# Mutating a minibinder against a Veillonella MmcQ/YjbR protein

The surface covered by the binder consisted mostly of loops, with a few strand residues among them, and mixed aromatic side chains with polar and charged ones. It belonged to an MmcQ/YjbR family DNA-binding protein from Veillonella, which the 68-residue minibinder faced mainly with its second and third helices.

Target sequence: MTREDVEMYIYKQFDDTTTNTPWTQFPHYKVFRHQDNRKWFALVMNITTDKLGSTKIKPIDVLNIKCDPTMIGSFRKEPGIYAAYHMDKSNWLTISLDGSVPTERIKMLLDMSHRLTK

Starting binder: MDFDRMSRDELRRLARRVARRMRERGIDSVAFRDAVRQLDEASDDRAEYRFFLAVLRPAGVLERALRD

Modelled complex:
Amino acid sequence: MTREDVEMYIYKQFDDTTTNTPWTQFPHYKVFRHQDNRKWFALVMNITTDKLGSTKIKPIDVLNIKCDPTMIGSFRKEPGIYAAYHMDKSNWLTISLDGSVPTERIKMLLDMSHRLTK
Amino acid sequence: MDFDRMSRDELRRLARRVARRMRERGIDSVAFRDAVRQLDEASDDRAEYRFFLAVLRPAGVLERALRD
């Protein structure tokens, strides 16, 4: 699933989504919020792979989602799923959008984050 | 400073202090304007205060704001 695929899934799946890009220095960071409570349930960013612990510095799109604290350790062991970048590591995850994570896993993680932030 | 060990209220107070100190010191940058806009739009969720502080840490912006 690419970044474009993720954004399309969010708009199609979650009717009450509002979105904004509050950072002029990061024009490609995009926040997805519930319309009613304004909480973030997803954040997409364009970063570099060194932010995920790689020795290489390459562009990569990532997705941050909220995760059940009891599942954090298990998901972080999966290829393409990392400790949260810029968010609480105890209940958020960062997911690479380079194809290393199966589409159905990304959809499940988005659905979980949306449910946890209601 | 370990943001993951701070409560939402502690993070909110720190974020607001940082924003105040940047204003007092005349720090007028893209990073400051972005940070203030994000803080004004915050839903009061812990994650948003945590993100605010995390994005200001690079380039010493957070350190400059908190220095006496």
């Amino acid at each position: 699933m690419t970044r474009e695929d993720v954004e399309m899934y969010i708009y199609k799946q979650f009717d009450d989504t509002t979105t904004n890009t509050p950072w002029t220095q990061f024009p490609h960071y995009k926040v997805f919020r519930h319309q009613d409570n304004r909480k973030w349930f997803a954040l997409v960013m364009n970063i570099t792979t060194d932010k995920l612990g790689s020795t290489k510095i390459k562009p990569i799109d990532v997705l941050n989602i909220k995760c059940d604290p009891t599942m954090i350790g298990s998901f972080r062991k999966e290829p393409g799923i990392y400790a949260a970048y810029h968010m609480d590591k105890s209940n958020w995850l960062t997911i690479s959008l380079d194809g290393s994570v199966p589409t159905e896993r990304i959809k499940m993680l988005l659905d979980m984050s949306h449910r946890l932030t209601k | 400073m370990d943001f993951d060990r701070m409560s939402r209220d502690e993070l909110r107070r720190l974020a607001r202090r940082v924003a105040r100190r940047m204003r007092e010191r005349g720090i007028d940058s893209v990073a400051f304007r972005d940070a203030v806009r994000q803080l004004d739009e915050a839903s009061d969720d812990r994650a948003e205060y945590r993100f605010f502080l995390a994005v200001l840490r690079p380039a010493g912006v957070l350190e400059r704001a908190l220095r006496d």

All structures and effects on binding were computed, and none was measured. In each trial, a script chose mutations in the parent sequence, meaning the best binder up to that point.

## Polar contacts of helices 2 and 3

Trial 1 made Asp34Thr in helix 2. The aspartate lay against target Trp23 and Thr24, hydrogen-bonding to the Thr24 side chain and the backbone of Thr24 and Gln25. Predicted binding was reduced, and the variant could not be placed reliably. Neutral, branched threonine probably could not reproduce the carboxylate's hydrogen bonds to this loop.

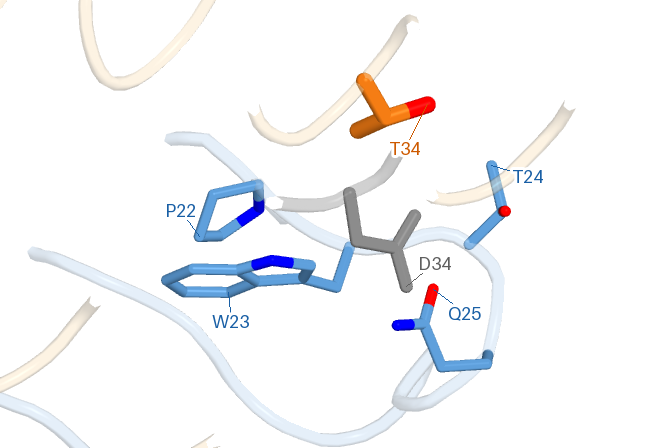
Asp34Thr, with the old side chain in gray, the new one in orange, and target Pro22, Trp23, Thr24 and Gln25 in blue. Each close-up shows one of several predicted models, with close polar atoms joined by dashes; a bond that most other predictions lack is treated as absent in the text.

Trial 2 combined Glu41Trp + Arg50Leu. Glu41, in helix 2, hydrogen-bonded to target Asn20 and, through its backbone, to Arg33 and Arg38. Binder Arg50, in helix 3, bonded to the target's His86 backbone, touched Met87 and formed a salt bridge with Asp88. The pair was predicted to weaken binding. No dependable pose emerged, and lost polar contacts at either position could have been responsible.

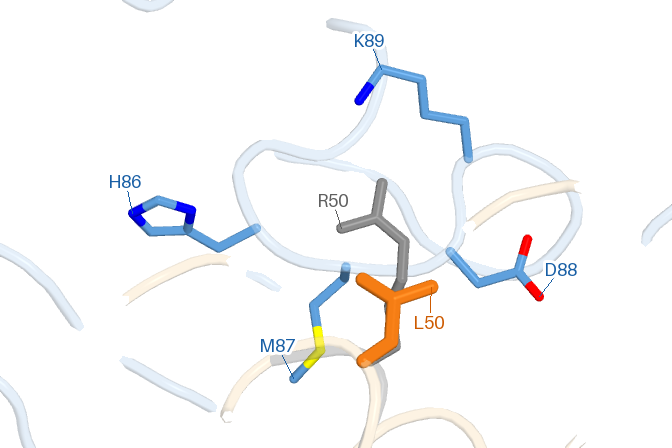
Arg50Leu beside target His86, Met87, Asp88 and Lys89.

## The aromatic pocket and its rim

Trial 3 introduced Arg37Ile + Phe51Tyr. Arg37 hydrogen-bonded from helix 2 to the backbone of target Pro22, while Phe51 reached from helix 3 into a pocket of target Trp23, Tyr29, Trp40, Leu43, Met45, His86 and Met87. The modelled interface deteriorated, leaving the binder's position uncertain. Burying a hydroxyl may have been costly, as may losing the arginine's bond.

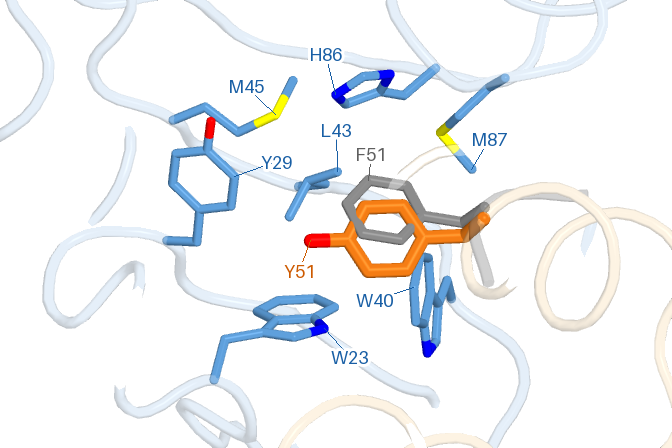
Phe51Tyr laid onto the parent's pose, among target residues including Trp23, Tyr29, Trp40 and Leu43.

In trial 4, Arg46Met replaced a helix 3 arginine that rested on target Asp88 and formed a salt bridge with it. The variant was predicted to bind more weakly and had no well-defined pose. This parent may have depended on the Asp88 contact, though whether through charge or packing was unclear.

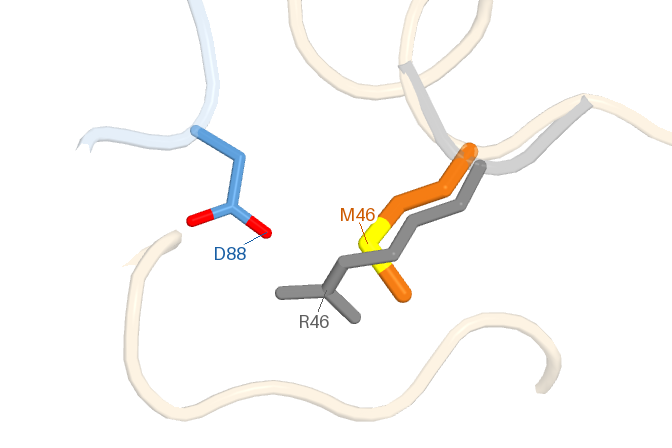
Arg46Met next to target Asp88.

Trial 5 changed two helix 3 neighbours with Ala47Arg + Glu48Ile. Ala47 touched target Trp92, and Glu48 paired with target Arg33 while contacting and hydrogen-bonding to Trp40. The combination was expected to reduce affinity sharply. With no trustworthy pose, crowding by the arginine and loss of the salt bridge both remained plausible causes.

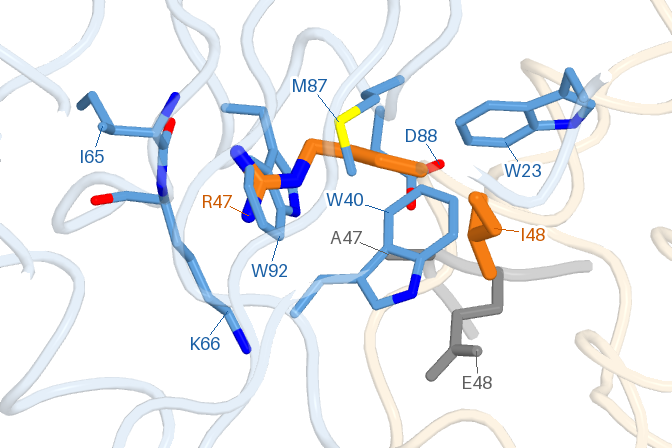
Ala47Arg + Glu48Ile laid onto the parent's pose, near target Trp23, Trp40, Met87, Asp88 and Trp92.

Trial 6 made Phe51Leu alone, in the pocket lined by target Trp23, Tyr29 and Trp40. Predicted binding was greatly reduced, and new contacts could not be assigned with confidence. Leucine is also hydrophobic, so the pocket seemed to need the reach and flat face of a ring.

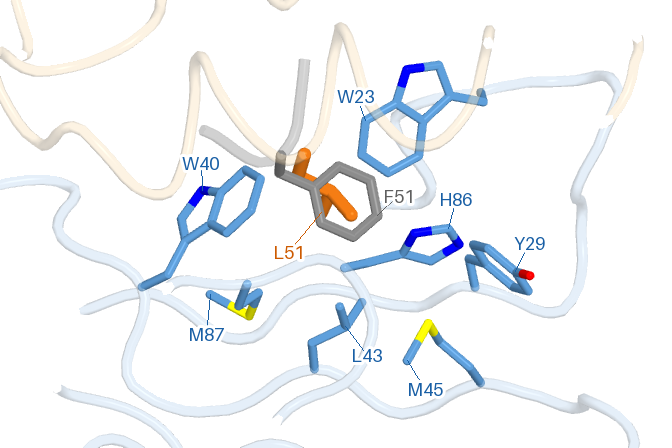
Phe51Leu among target Trp23, Tyr29, Trp40, Leu43, Met45, His86 and Met87.

Trial 7, Arg46Lys + Phe51Ile, altered both the partner of target Asp88 and the pocket residue. The modelled interface deteriorated severely, without a reliable placement. Lysine preserved the charge, making the missing ring the likelier cause, although the mutations were not separated here. The starting design remained the parent sequence.

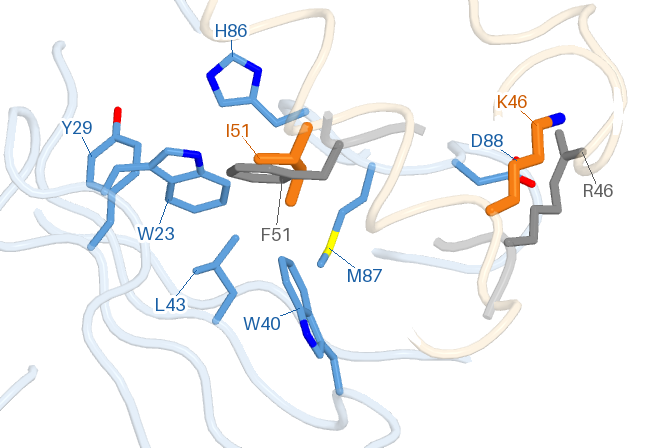
Arg46Lys + Phe51Ile with target residues including Trp23, Tyr29, Trp40 and Asp88.

## Further along helix 3, and the loop before it

Trial 8 made Phe52Leu + Pro58Gln at helix 3 positions that had no consistent contact with the target. The pair was predicted to strengthen binding greatly and entered the parent sequence. Leu52 met target Trp23, while Gln58 lay against target Phe26 and His86 and hydrogen-bonded to the latter. Binder Leu56 also reached Trp23, and binder Gln38 bonded to the target's Pro22 backbone, although some contacts disappeared, including the hydrogen bond from binder Glu48 to Trp40. Removing proline may have regularized the helix, but neither mutation could be credited alone.

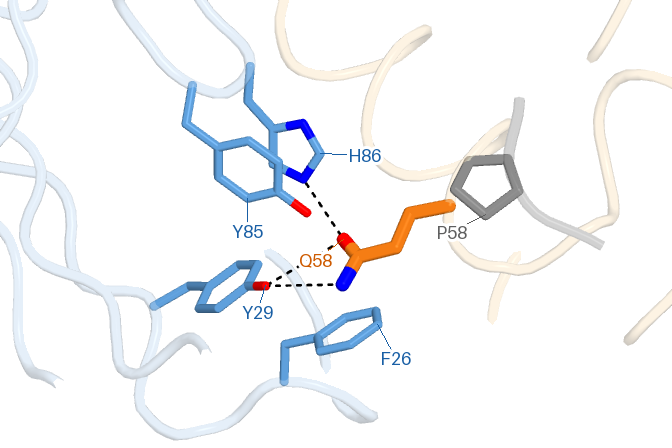
Pro58Gln with target Phe26, Tyr29, Tyr85 and His86.

In trial 9, Ala42Ser changed a residue in the loop between helices 2 and 3 whose backbone hydrogen-bonded to target Arg38. The variant was predicted to bind far more weakly. Ser42 touched Arg38 without that bond, and the binder shifted, gaining contacts at target Pro22 while its Asp34 lost hold of Trp23 and the Thr24 backbone. The added hydroxyl may have disturbed a loop geometry that helped position helix 2.

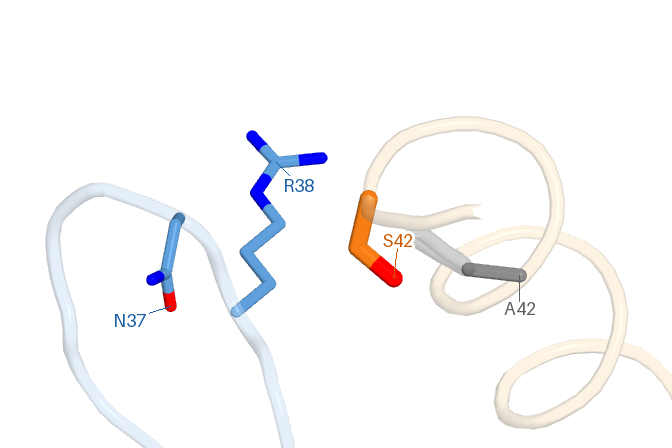
Ala42Ser near target Asn37 and Arg38, with the old binder laid onto the new pose.

## Around the target's tryptophans

Trial 10 combined Ala47Ser + Arg50Tyr. Ala47 touched target Trp92, while Arg50 contacted target Met87 and paired with Asp88 but sat near the like charge of Lys89. Predicted binding was improved, and both mutations were carried forward. Ser47 added a hydrogen bond to Trp92, Tyr50 lay along target His86, Met87 and Asp88, and binder Asp4 bonded to the Lys89 backbone. Broader packing, the new bonds or relief of repulsion could have outweighed the lost salt bridge.

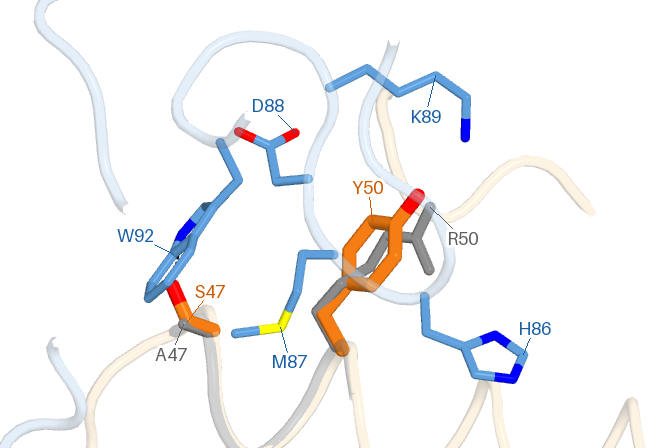
Ala47Ser + Arg50Tyr beside target His86, Met87, Asp88, Lys89 and Trp92.

Trial 11 introduced Gln38Val + Glu48Trp. Gln38, in helix 2, touched target Pro22 and Trp23 and bonded to the Pro22 backbone. Binder Glu48 paired with target Arg33 and leaned on Trp40. These mutations were predicted to weaken binding substantially. Val38 made no lasting contact, and Trp48 kept only the packing against Trp40, suggesting that hydrophobic side chains were poor substitutes for one or both polar links.

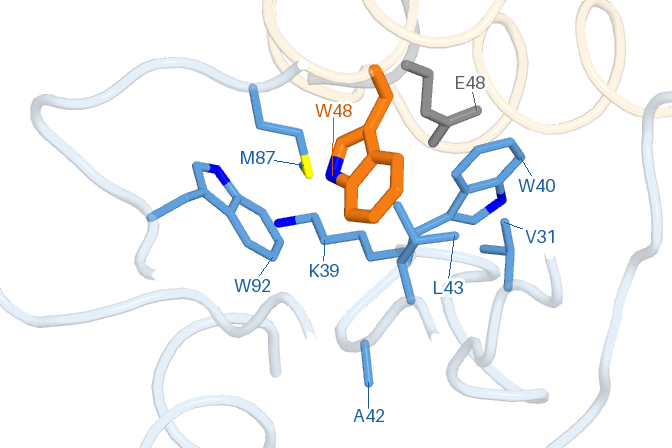
Glu48Trp with target residues including Lys39, Trp40, Met87 and Trp92.

Trial 12, Gln38Trp + Ser43Tyr, replaced the same glutamine along with a loop serine that rested on target Arg38. Predicted binding was much reduced. Trp38 touched target Pro22 and Trp40 without the hydrogen bond, Tyr43 found no steady partner, and binder Ala42 lost its backbone bond to Arg38. The larger rings probably cost more in polar contacts than they returned in packing.

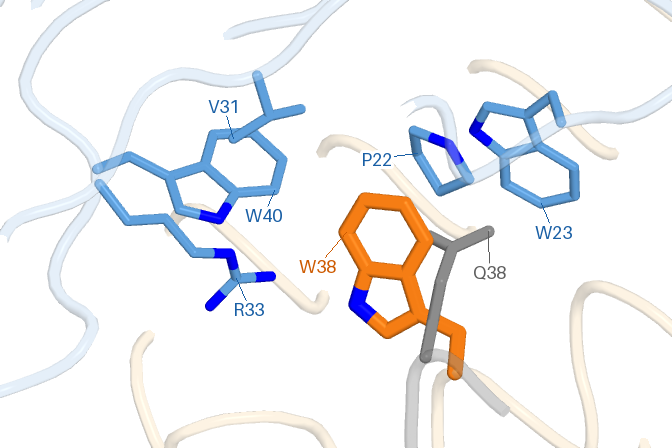
Gln38Trp near target Pro22, Trp23, Val31, Arg33 and Trp40.

## The contact face of helix 3

In trial 13, Ala59Met lengthened a side chain that only grazed target Gln25. The mutation was expected to enhance affinity and joined the parent sequence. Met59 reached target Trp23, Gln25 and Phe26. Its flexible, nonpolar chain apparently covered surface beyond alanine's reach without displacing other contacts.

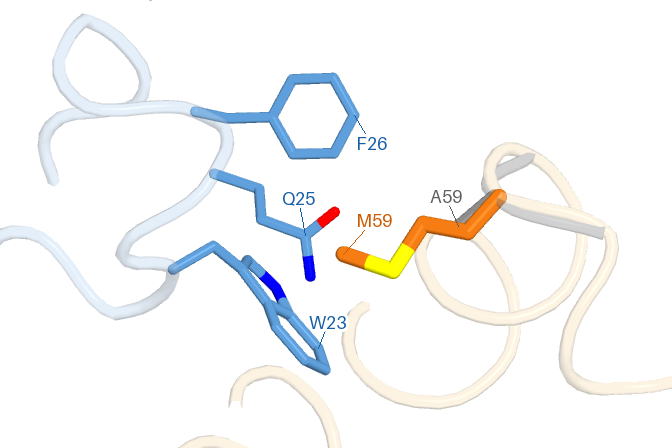
Ala59Met with target Trp23, Gln25 and Phe26.

Trial 14 made Arg46Tyr, replacing the arginine that formed a salt bridge with target Asp88. Predicted binding was essentially unchanged, so the parent sequence was kept. Tyr46 still lay against Asp88, while binder Ser43 lost contact with target Arg38. The charge appeared dispensable here, perhaps because the ring compensated or because this parent had more support elsewhere than the one given methionine.

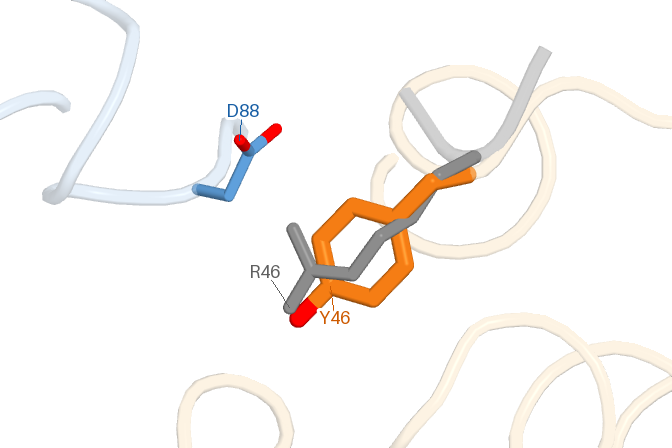
Arg46Tyr next to target Asp88.

Trial 15 combined Ser47Ala + Tyr50Leu, removing the hydroxyl bonded to target Trp92 and the ring lying along His86, Met87 and Asp88. The variant was predicted to bind about as tightly as the parent and was not adopted. Ala47 still touched Trp92, and Leu50 retained Met87 and Asp88. Neither the hydrogen bond nor the ring seemed essential, so the gain in trial 10 may have come from placing an uncharged packing residue at position 50.

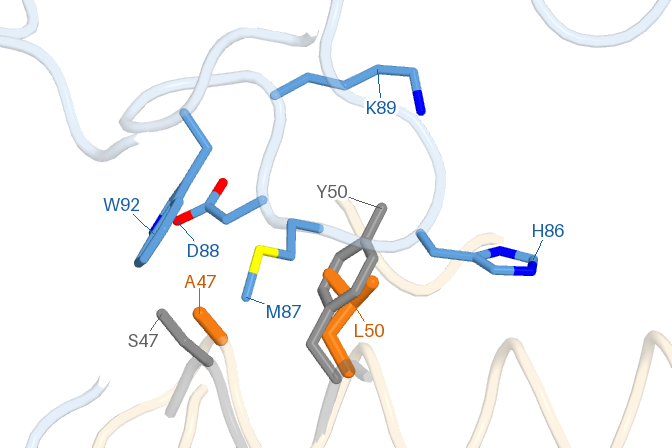
Ser47Ala + Tyr50Leu beside target His86, Met87, Asp88, Lys89 and Trp92.

Trial 16 made Phe51Ile alone, where the ring contacted target Trp23, Tyr29, Trp40, Leu43, His86 and Met87. The modelled interface deteriorated sharply. Ile51 kept most of these neighbours but missed Tyr29, and binder Ala35 parted from Trp23. Like leucine, the smaller aliphatic side chain probably filled the pocket incompletely.

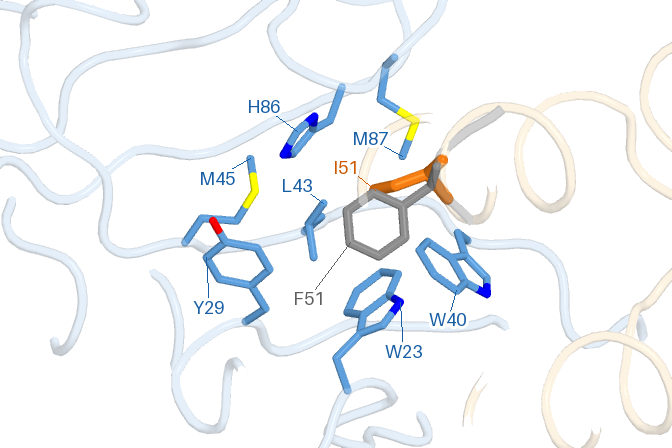
Phe51Ile among target Trp23, Tyr29, Trp40, Leu43, Met45, His86 and Met87.

## The whole interface

The best design carried Ala47Ser + Arg50Tyr + Phe52Leu + Pro58Gln + Ala59Met. It was predicted to bind far more tightly than the starting binder, with a confidently modelled interface.

Final binder: MDFDRMSRDELRRLARRVARRMRERGIDSVAFRDAVRQLDEASDDRSEYYFLLAVLRQMGVLERALRD

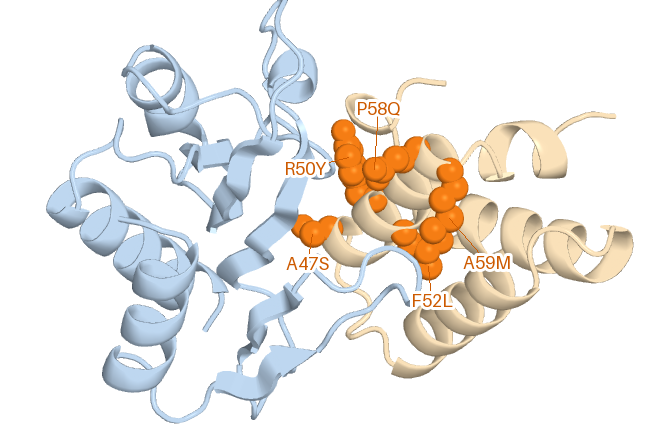
The final complex, with the target pale blue, the binder pale orange and the side chains that differ from the start as orange spheres.

The predictions favored phenylalanine at binder position 51, filling the aromatic pocket, together with a helix 3 that covered target Trp23 and Phe26. Nonpolar Leu52 and Met59 contributed to that cover, and Gln58 added hydrogen bonds to target Tyr29 and His86 in the final model. Around this core, the favored binders kept Asp34 for hydrogen bonds to target Thr24 and a small Ala42 in the loop. They also kept Gln38 at the target's Pro22 backbone, Ser43 at Arg38 and Glu48 opposite Arg33, although these were changed only in paired mutations.

Binder positions 46, 47 and 50 allowed more choice in the later models: arginine or tyrosine at 46, a small residue at 47, and uncharged tyrosine or leucine at 50. The predictions argued against leucine or isoleucine in the pocket, enlarging the loop residues, and trading the polar contacts of helix 2 for branched or bulky side chains.